User: This site mixes exposed aromatic rings with an acidic loop and a nearby arginine, so a binder must cover greasy surface while satisfying both kinds of charge. The target is an SH3 domain-containing protein from Paenibacillaceae, and the binder is a nanobody, numbered sequentially.

Target: MSQTYKVMIQHRINYPTPIELTQGQTVILGRVDDDPDGWRNWRYCYTLDHSMEGWVPEQIIQAKDKEGIITENYSAKELDVNEGDTVELLQELNGWGWCMSTNREYGWVPMRNLQLASQ

Starting nanobody: QVQLQESGGGLVQAGGSLRLSCAASGRTRYVVRMGWFRQAPGKEREFVAAINLDIGITNYADSVKGRFTISRDNAKNTVYLQMNSLKPEDTAVYYCAAPRVPLGEEPTVYWGQGTQVTVSS

In silico complex, binder last:
């Protein structure tokens, strides 16, 4: 279910090489966030060849010992947006929105940077 | 918040060496990678090197491979950049950087204040 949002605060990409994972892929599990009020739903993961690493939502990890099976396709790609831009919100997870720009580029944007557009 | 404090910059002759340090403090439990960027006058900031603090894997820009070495001392929350065989082209302000956890915090990258490295002919 998508809805149109207006970007109220710009968002800039931190690193150019986000982790990319496919359903069924095995990852190595790293550190967890142990903050009781914070980000306990994110787990740091590594691809088996260590070519990519990053934070992954725990909701899509089936953990077993020190490894996990990814249950859905996932990209940690963030979307570069400016104040005033319009995006479509495709999925919301853990305070972030998976969005599509008007140029059909995809990526995460913090929900606090977005406001539901007027009809 | 994470604070990054660089040290070890200075003036050195070409062919010489310097070691930069970056100590991290504050809410460091979310900091998995730390690294170095540099910016020469009139140029964009460019990546130099990074290290994963948990598993020790390193990455380097092509321009510094074989000359620079990044390392860590997790007991001190500190990373080091050993710069050998310095060239005048390495002259820049060197910034320590730590990416934030991808959610919930501003700014998107924590930066140190920078330390000047000047390599003379």
């Amino acid at each position: 279910m998508s809805q149109t949002y207006k970007v109220m605060i710009q968002h800039r990409i931190n690193y150019p090489t986000p982790i990319e994972l496919t359903q069924g892929q095995t990852v190595i599990l790293g550190r967890v966030d142990d903050d009781p009020d914070g980000w306990r739903n994110w787990r740091y993961c590594y691809t088996l060849d260590h070519s990519m690493e990053g934070w992954v939502p725990e909701q899509i990890i089936q953990a077993k010992d020190k490894e996990g099976i990814i249950t859905e396709n996932y990209s940690a790609k963030e979307l570069d947006v400016n104040e005033g831009d319009t995006v479509e919100l495709l999925q919301e997870l853990n305070g972030w929105g998976w969005c599509m720009s008007t140029n059909r580029e995809y990526g995460w944007v913090p929900m606090r940077n977005l406001q539901l557009a007027s009809q | 918040q994470v604070q990054l404090q660089e040290s070890g910059g200075g003036l050195v002759q070409a062919g010489g060496s310097l070691r930069l340090s970056c100590a991290a403090s504050g809410r460091t439990r979310y900091v998995v990678r730390m690294g170095w960027f540099r910016q020469a006058p009139g140029k964009e900031r460019e990546f130099v090197a990074a290290i994963n603090l948990d598993i020790g894997i390193t990455n380097y820009a092509d321009s510094v491979k074989g000359r620079f070495t990044i390392s860590r001392d997790n007991a001190k929350n500190t990373v080091y950049l050993q710069m050998n065989s310095l060239k005048p082209e390495d002259t820049a302000v060197y910034y320590c950087a730590a990416p934030r956890v991808p959610l919930g915090e501003e700014p998107t990258v924590y930066w140190g204040q920078g330390t000047q490295v000047t390599v003379s002919s």

How do they meet?

Advisor: Every structure and binding effect here is computed, not measured. The binder's CDR1 faces the target's R31 and acidic D33–D35 stretch, CDR2 lies against Y46 and H50, and CDR3 covers N14, Y15 and several tryptophans. Each round mutates the reference, meaning the best design so far.

User: Is R100→S/V109→T, in CDR3, predicted to bind more tightly than the starting design?

Advisor: No, about as tightly. Position 100 only grazes the target either way. T109 adds a hydrogen bond to the target's N14, but the binder's T108 loses its own, perhaps cancelling the gain.

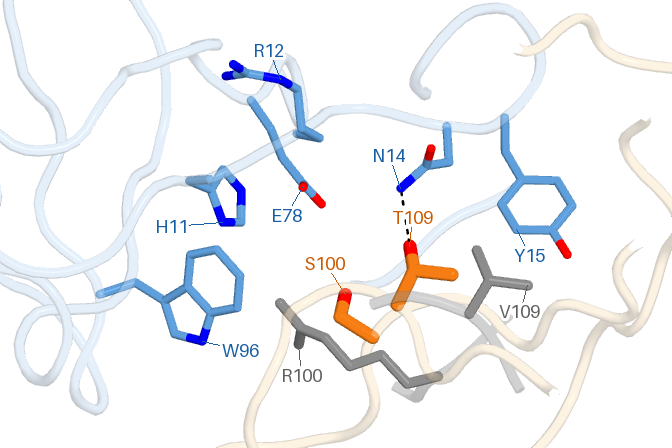
R100→S/V109→T near the target's N14, Y15 and W96, with old side chains gray, new ones orange and target residues blue. Each close-up shows one of several predicted models, with close polar atoms joined by dashes; the description keeps to bonds found in a majority of the models.

User: Categorise the predicted effect of R29→Y/T108→I.

Advisor: Affinity-reducing. In CDR1, R29 forms salt bridges with the target's D34 and D35; in CDR3, T108 touches its H11 and N14. The variant cannot be placed reliably, so neither mutation can be singled out.

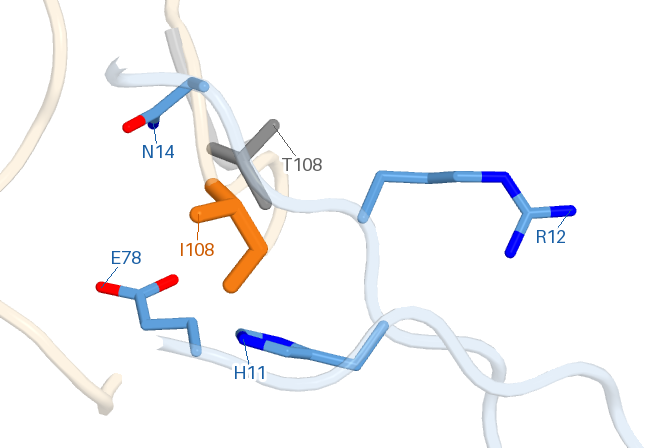
T108→I with the target's H11, R12 and N14.

User: Describe how Y30→L/I55→L is expected to bind.

Advisor: Much as the reference does. Leucine 30 still touches the target's D33 but gives up tyrosine's hydrogen bonds to the acidic loop, apparently at little cost. In CDR2, leucine rests against the target's Y46 as isoleucine does.

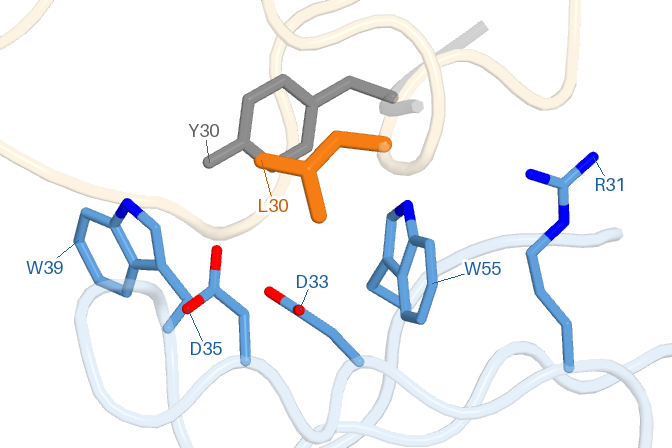
Y30→L with the target's D33, D35 and W39.

User: Does R29→S tighten predicted binding?

Advisor: Yes, and it becomes the reference. Serine gives up the salt bridges, keeps the backbone hydrogen bond to the target's R31 and adds a hydrogen bond to its D33. The pose shifts, and the binder's R27 reaches the backbone of target D37. A small polar residue may let CDR1 settle better.

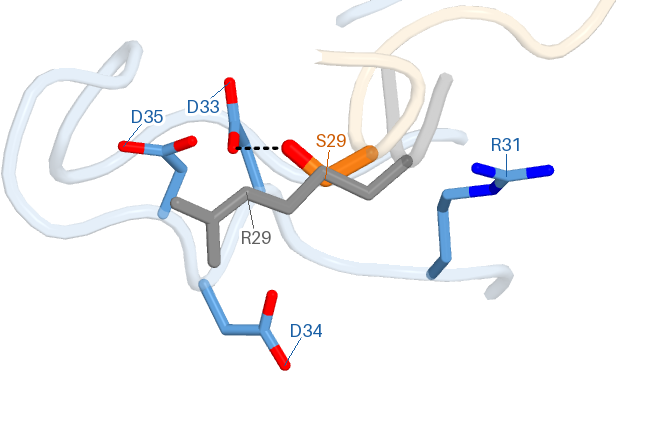
R29→S with the target's R31, D33, D34 and D35.

User: How would you classify I57→V, in CDR2?

Advisor: Affinity-neutral in the prediction. The shorter valine loses steady contact with the target's H50, suggesting that this contact contributes little.

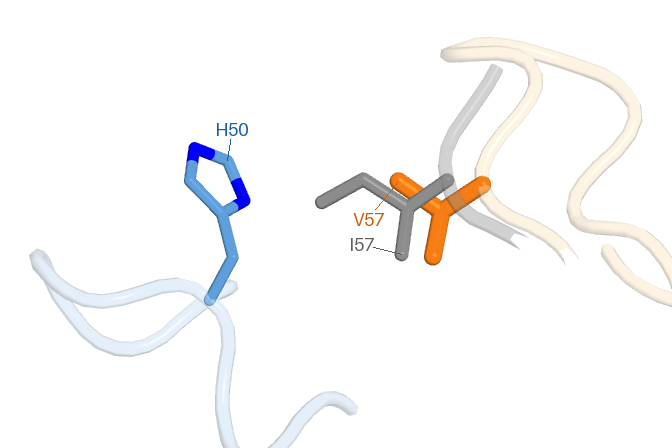
I57→V with the target's H50.

User: How does I57→Y/P99→D compare with the reference?

Advisor: It is predicted to bind far more tightly and becomes the reference. Y57 adds a hydrogen bond to the target's H50, while CDR3 position 99 has no steady target contact before or after. The pose shifts again, with the binder's S29 now bonding to target D35 and its Y30 to target D33. This pair alone cannot show which mutation matters.

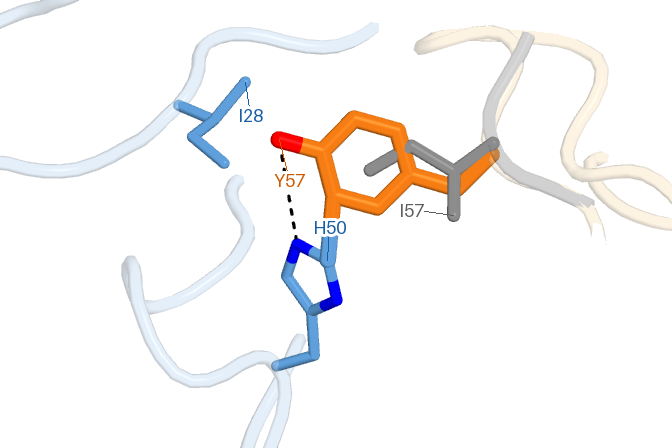
I57→Y with the target's I28 and H50, the old binder overlaid on the new pose.

User: Is G104→Y, in CDR3, expected to bind more tightly?

Advisor: No, less tightly. Tyrosine keeps glycine's backbone hydrogen bond to the target's N14 and adds contact with its W39, W96, P110 and R112. However, the binder's L103 loses its backbone bond to W39, so the added bulk may distort the loop.

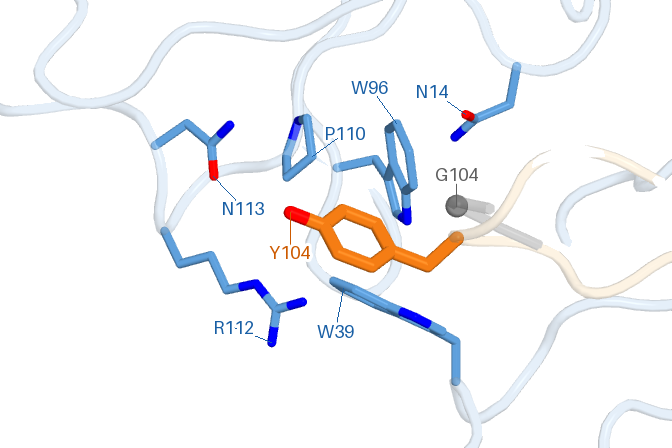
G104→Y with the target's N14, W39, W96, P110 and R112.

User: Categorise D54→F, in CDR2.

Advisor: Strongly affinity-reducing, as modelled. D54 forms a salt bridge with the target's R31 and hydrogen bonds to that residue's backbone and to Y46. Phenylalanine's ring can supply none of these, and the variant has no dependable pose.

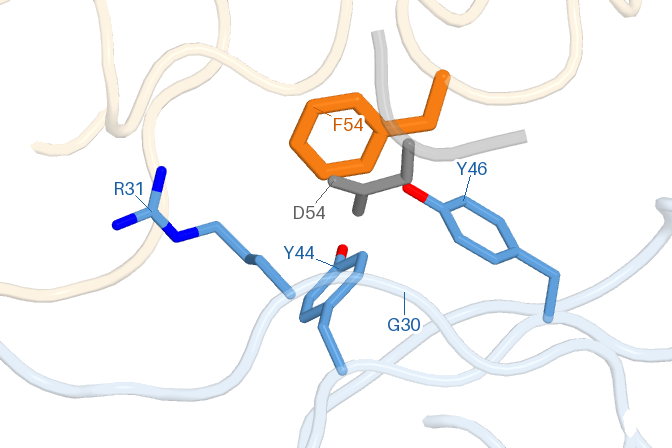
D54→F with the target's G30, R31 and Y46.

User: Describe the prediction for D54→Y.

Advisor: It binds far more weakly than the reference. Tyrosine lies against the target's G30 and R31 without aspartate's polar bonds, and the binder's V31 loses its backbone bond to R31. A hydroxyl seems no substitute for a carboxylate.

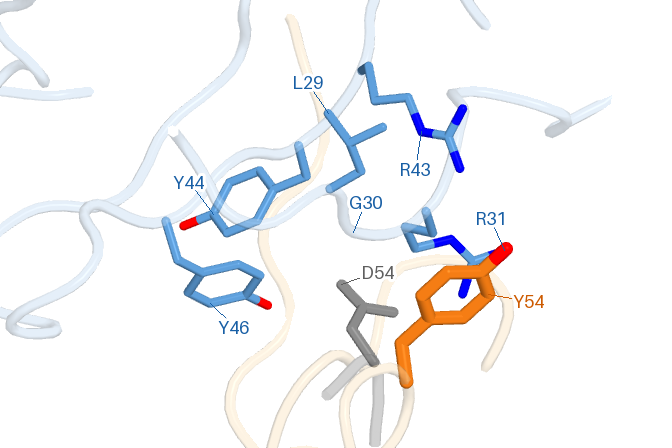
D54→Y with the target's G30, R31 and Y46.

User: Does L53→A/P107→F improve predicted binding?

Advisor: No, it weakens it. In CDR2, either residue at 53 only brushes the target's R31. In CDR3, P107 sits against the target's Y15, which phenylalanine merely grazes. That loss may matter, though the mutations are not separated.

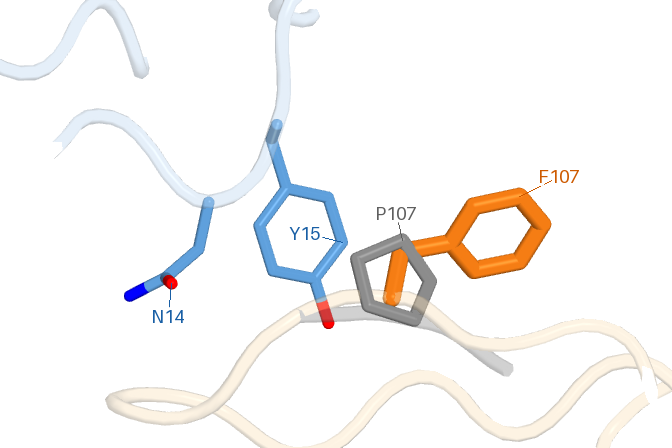
P107→F with the target's N14 and Y15.

User: Which category fits D54→E/P107→F?

Advisor: Affinity-reducing, by the prediction. Glutamate retains aspartate's contacts, and here F107 touches the target's Y15 and gains a backbone bond to its N14. The contacts don't explain the decline.

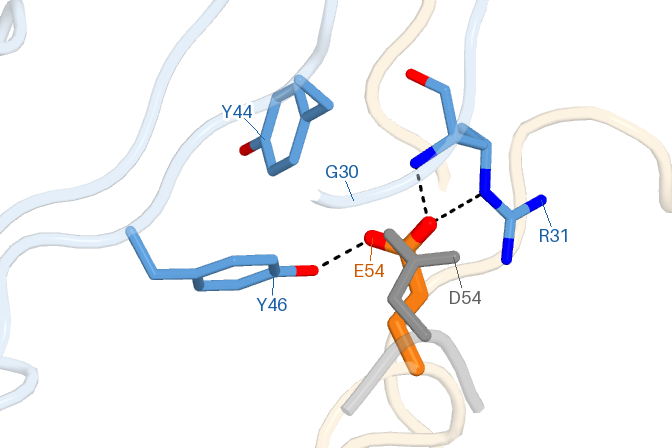
D54→E with the target's G30, R31 and Y46.

User: How is Y57→V expected to bind?

Advisor: About as the reference does, so Y57 stays. Valine touches the target's H50 without the hydrogen bond. Since valine matches both isoleucine and tyrosine here, the earlier large gain probably comes from P99→D, perhaps through the shape of CDR3.

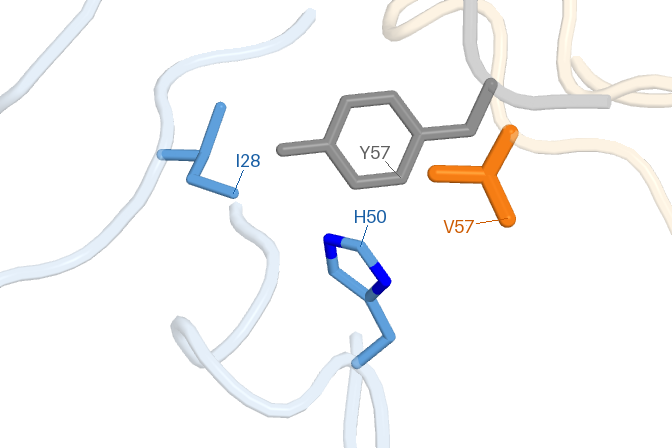
Y57→V with the target's I28 and H50.

User: Is N52→H/P107→S predicted to bind more tightly?

Advisor: No, less tightly. In CDR2, histidine still touches the target's Y46, but both position 52 and the binder's D54 lose their hydrogen bonds to it. Serine 107 hardly reaches the target's Y15, and the binder's G104 loses its bond to target N14. Either mutation could be responsible.

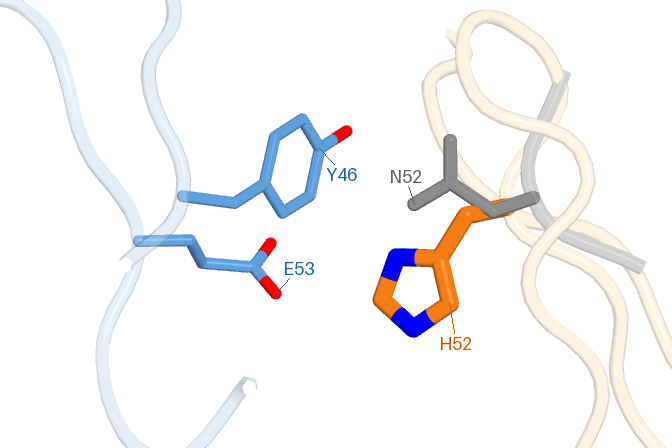
N52→H with the target's Y46 and E53.

User: Categorise G104→L/P107→N.

Advisor: Strongly affinity-reducing in the model. N107 keeps contact with the target's Y15. Leucine 104, like tyrosine, reaches the target's W39 and W96 while the binder's L103 loses its backbone bond to W39. That recurring loss suggests bulk fits poorly at 104, though N107 may contribute.

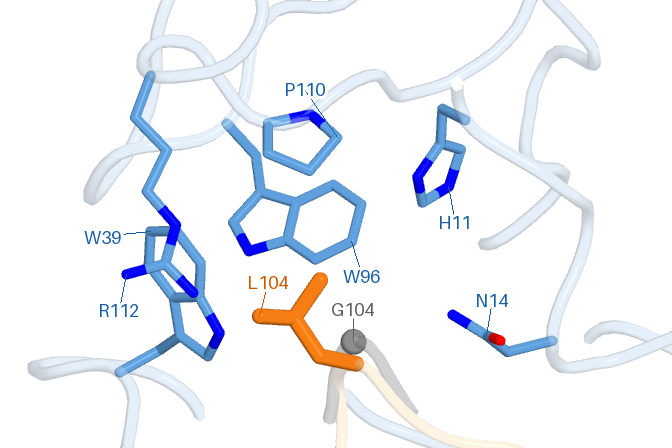
G104→L with the target's N14, W39, W96 and P110.

User: Describe how D54→M fares.

Advisor: It is predicted to bind far more weakly, and its placement is uncertain. Methionine is flexible but uncharged, so losing the carboxylate beside the target's R31 looks more important than ring bulk.

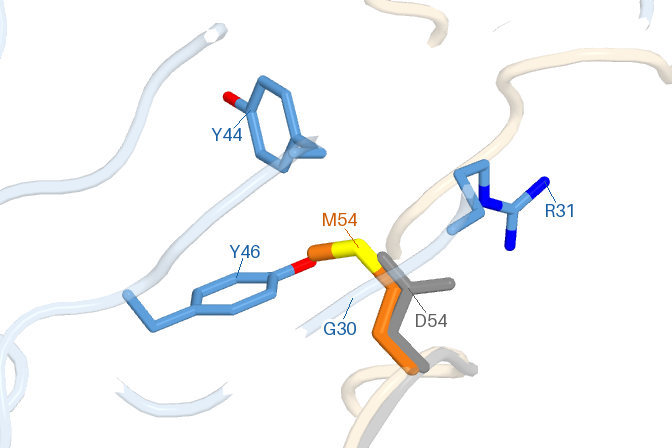
D54→M with the target's G30, R31 and Y46, the variant overlaid on the earlier pose.

User: Does R27→W/R33→Q, in CDR1, strengthen computed binding?

Advisor: No, it weakens it greatly. The binder's R27 pairs with target D35, and its R33 with target E53. Tryptophan only skims the target's R31, and glutamine finds no lasting partner. Losing these salt bridges is a likely cause, though their shares are unknown.

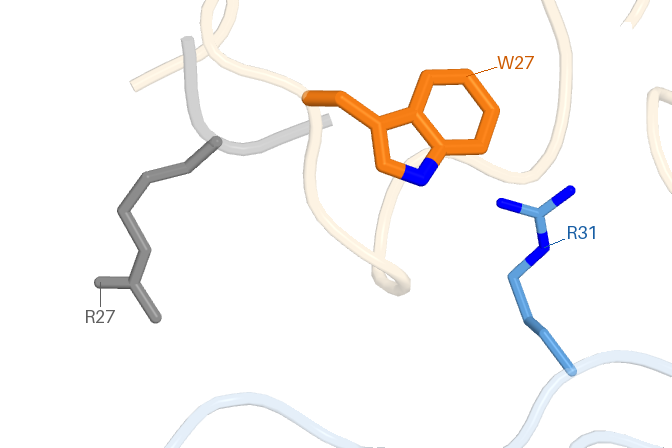
R27→W with the target's R31, the old binder overlaid on the new pose.

User: How would you classify R27→M/I55→Y?

Advisor: As strongly affinity-reducing, in the prediction. Y55 keeps isoleucine's contacts with the target's I28 and Y46 and adds a hydrogen bond to its L29 backbone. M27 loses the salt bridge to target D35, and the binder's S29 also lets go of D35. This points toward R27, without isolating it.

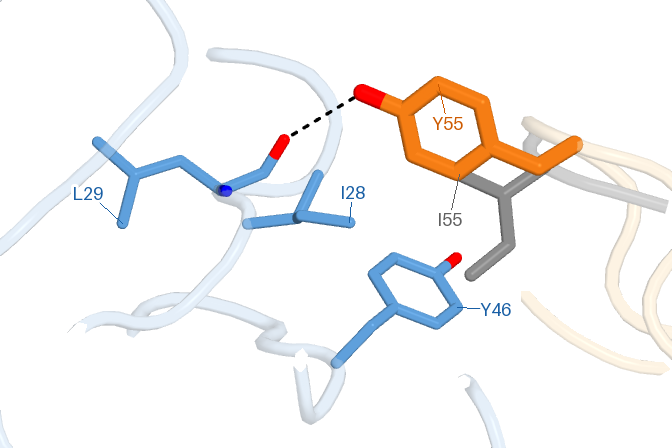
I55→Y with the target's I28, L29 and Y46, the old binder overlaid on the new pose.

User: How does N52→Y/E106→P compare with the reference?

Advisor: It is predicted to bind more tightly and becomes the reference. Y52 rests against the target's Y46, although the hydrogen bonds to Y46 from binder positions 52 and 54 disappear. P106 trades a backbone bond to target N14 for close contact with it. Aromatic contact or a stiffer CDR3 could explain the gain.

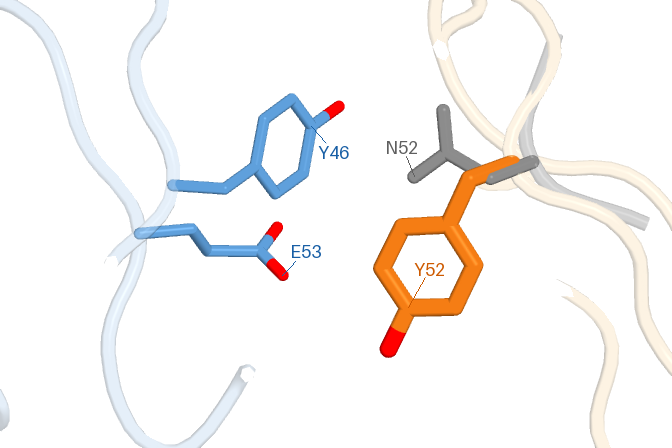
N52→Y with the target's Y46 and E53.

User: Which design is best overall?

Advisor: The one carrying R29→S/N52→Y/I57→Y/P99→D/E106→P. It is predicted to bind far more tightly than the starting nanobody, with a confidently modelled interface.

Its sequence: QVQLQESGGGLVQAGGSLRLSCAASGRTSYVVRMGWFRQAPGKEREFVAAIYLDIGYTNYADSVKGRFTISRDNAKNTVYLQMNSLKPEDTAVYYCAADRVPLGEPPTVYWGQGTQVTVSS

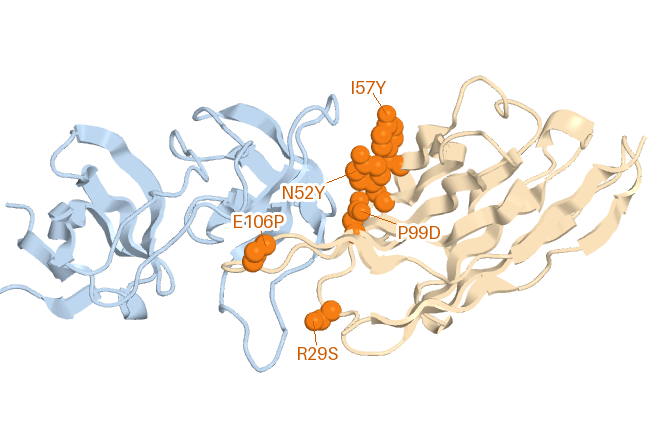
The final complex, with the target pale blue, the binder pale orange and mutated side chains as orange spheres.

User: What does this target want from a binder?

Advisor: The predictions most clearly favor aspartate at binder position 54, facing the target's R31; every uncharged replacement tried is far worse. They also favor arginines at 27 and 33 for the target's acidic residues, though these are only changed in pairs of mutations, and a small serine at 29.

In CDR3, the binder's V101 and L103 cover the target's aromatic patch, supported by backbone hydrogen bonds. The predictions favor glycine at 104 and, by inference, aspartate at 99. Proline at 107 looks worth keeping, though it is never changed alone, and Y52 and P106 are favored as a pair. Position 57 tolerates either aliphatic or aromatic side chains.

They argue against removing the charge pairs at 27, 33 and 54, or adding bulk at 104, where extra contact comes with a lost backbone bond.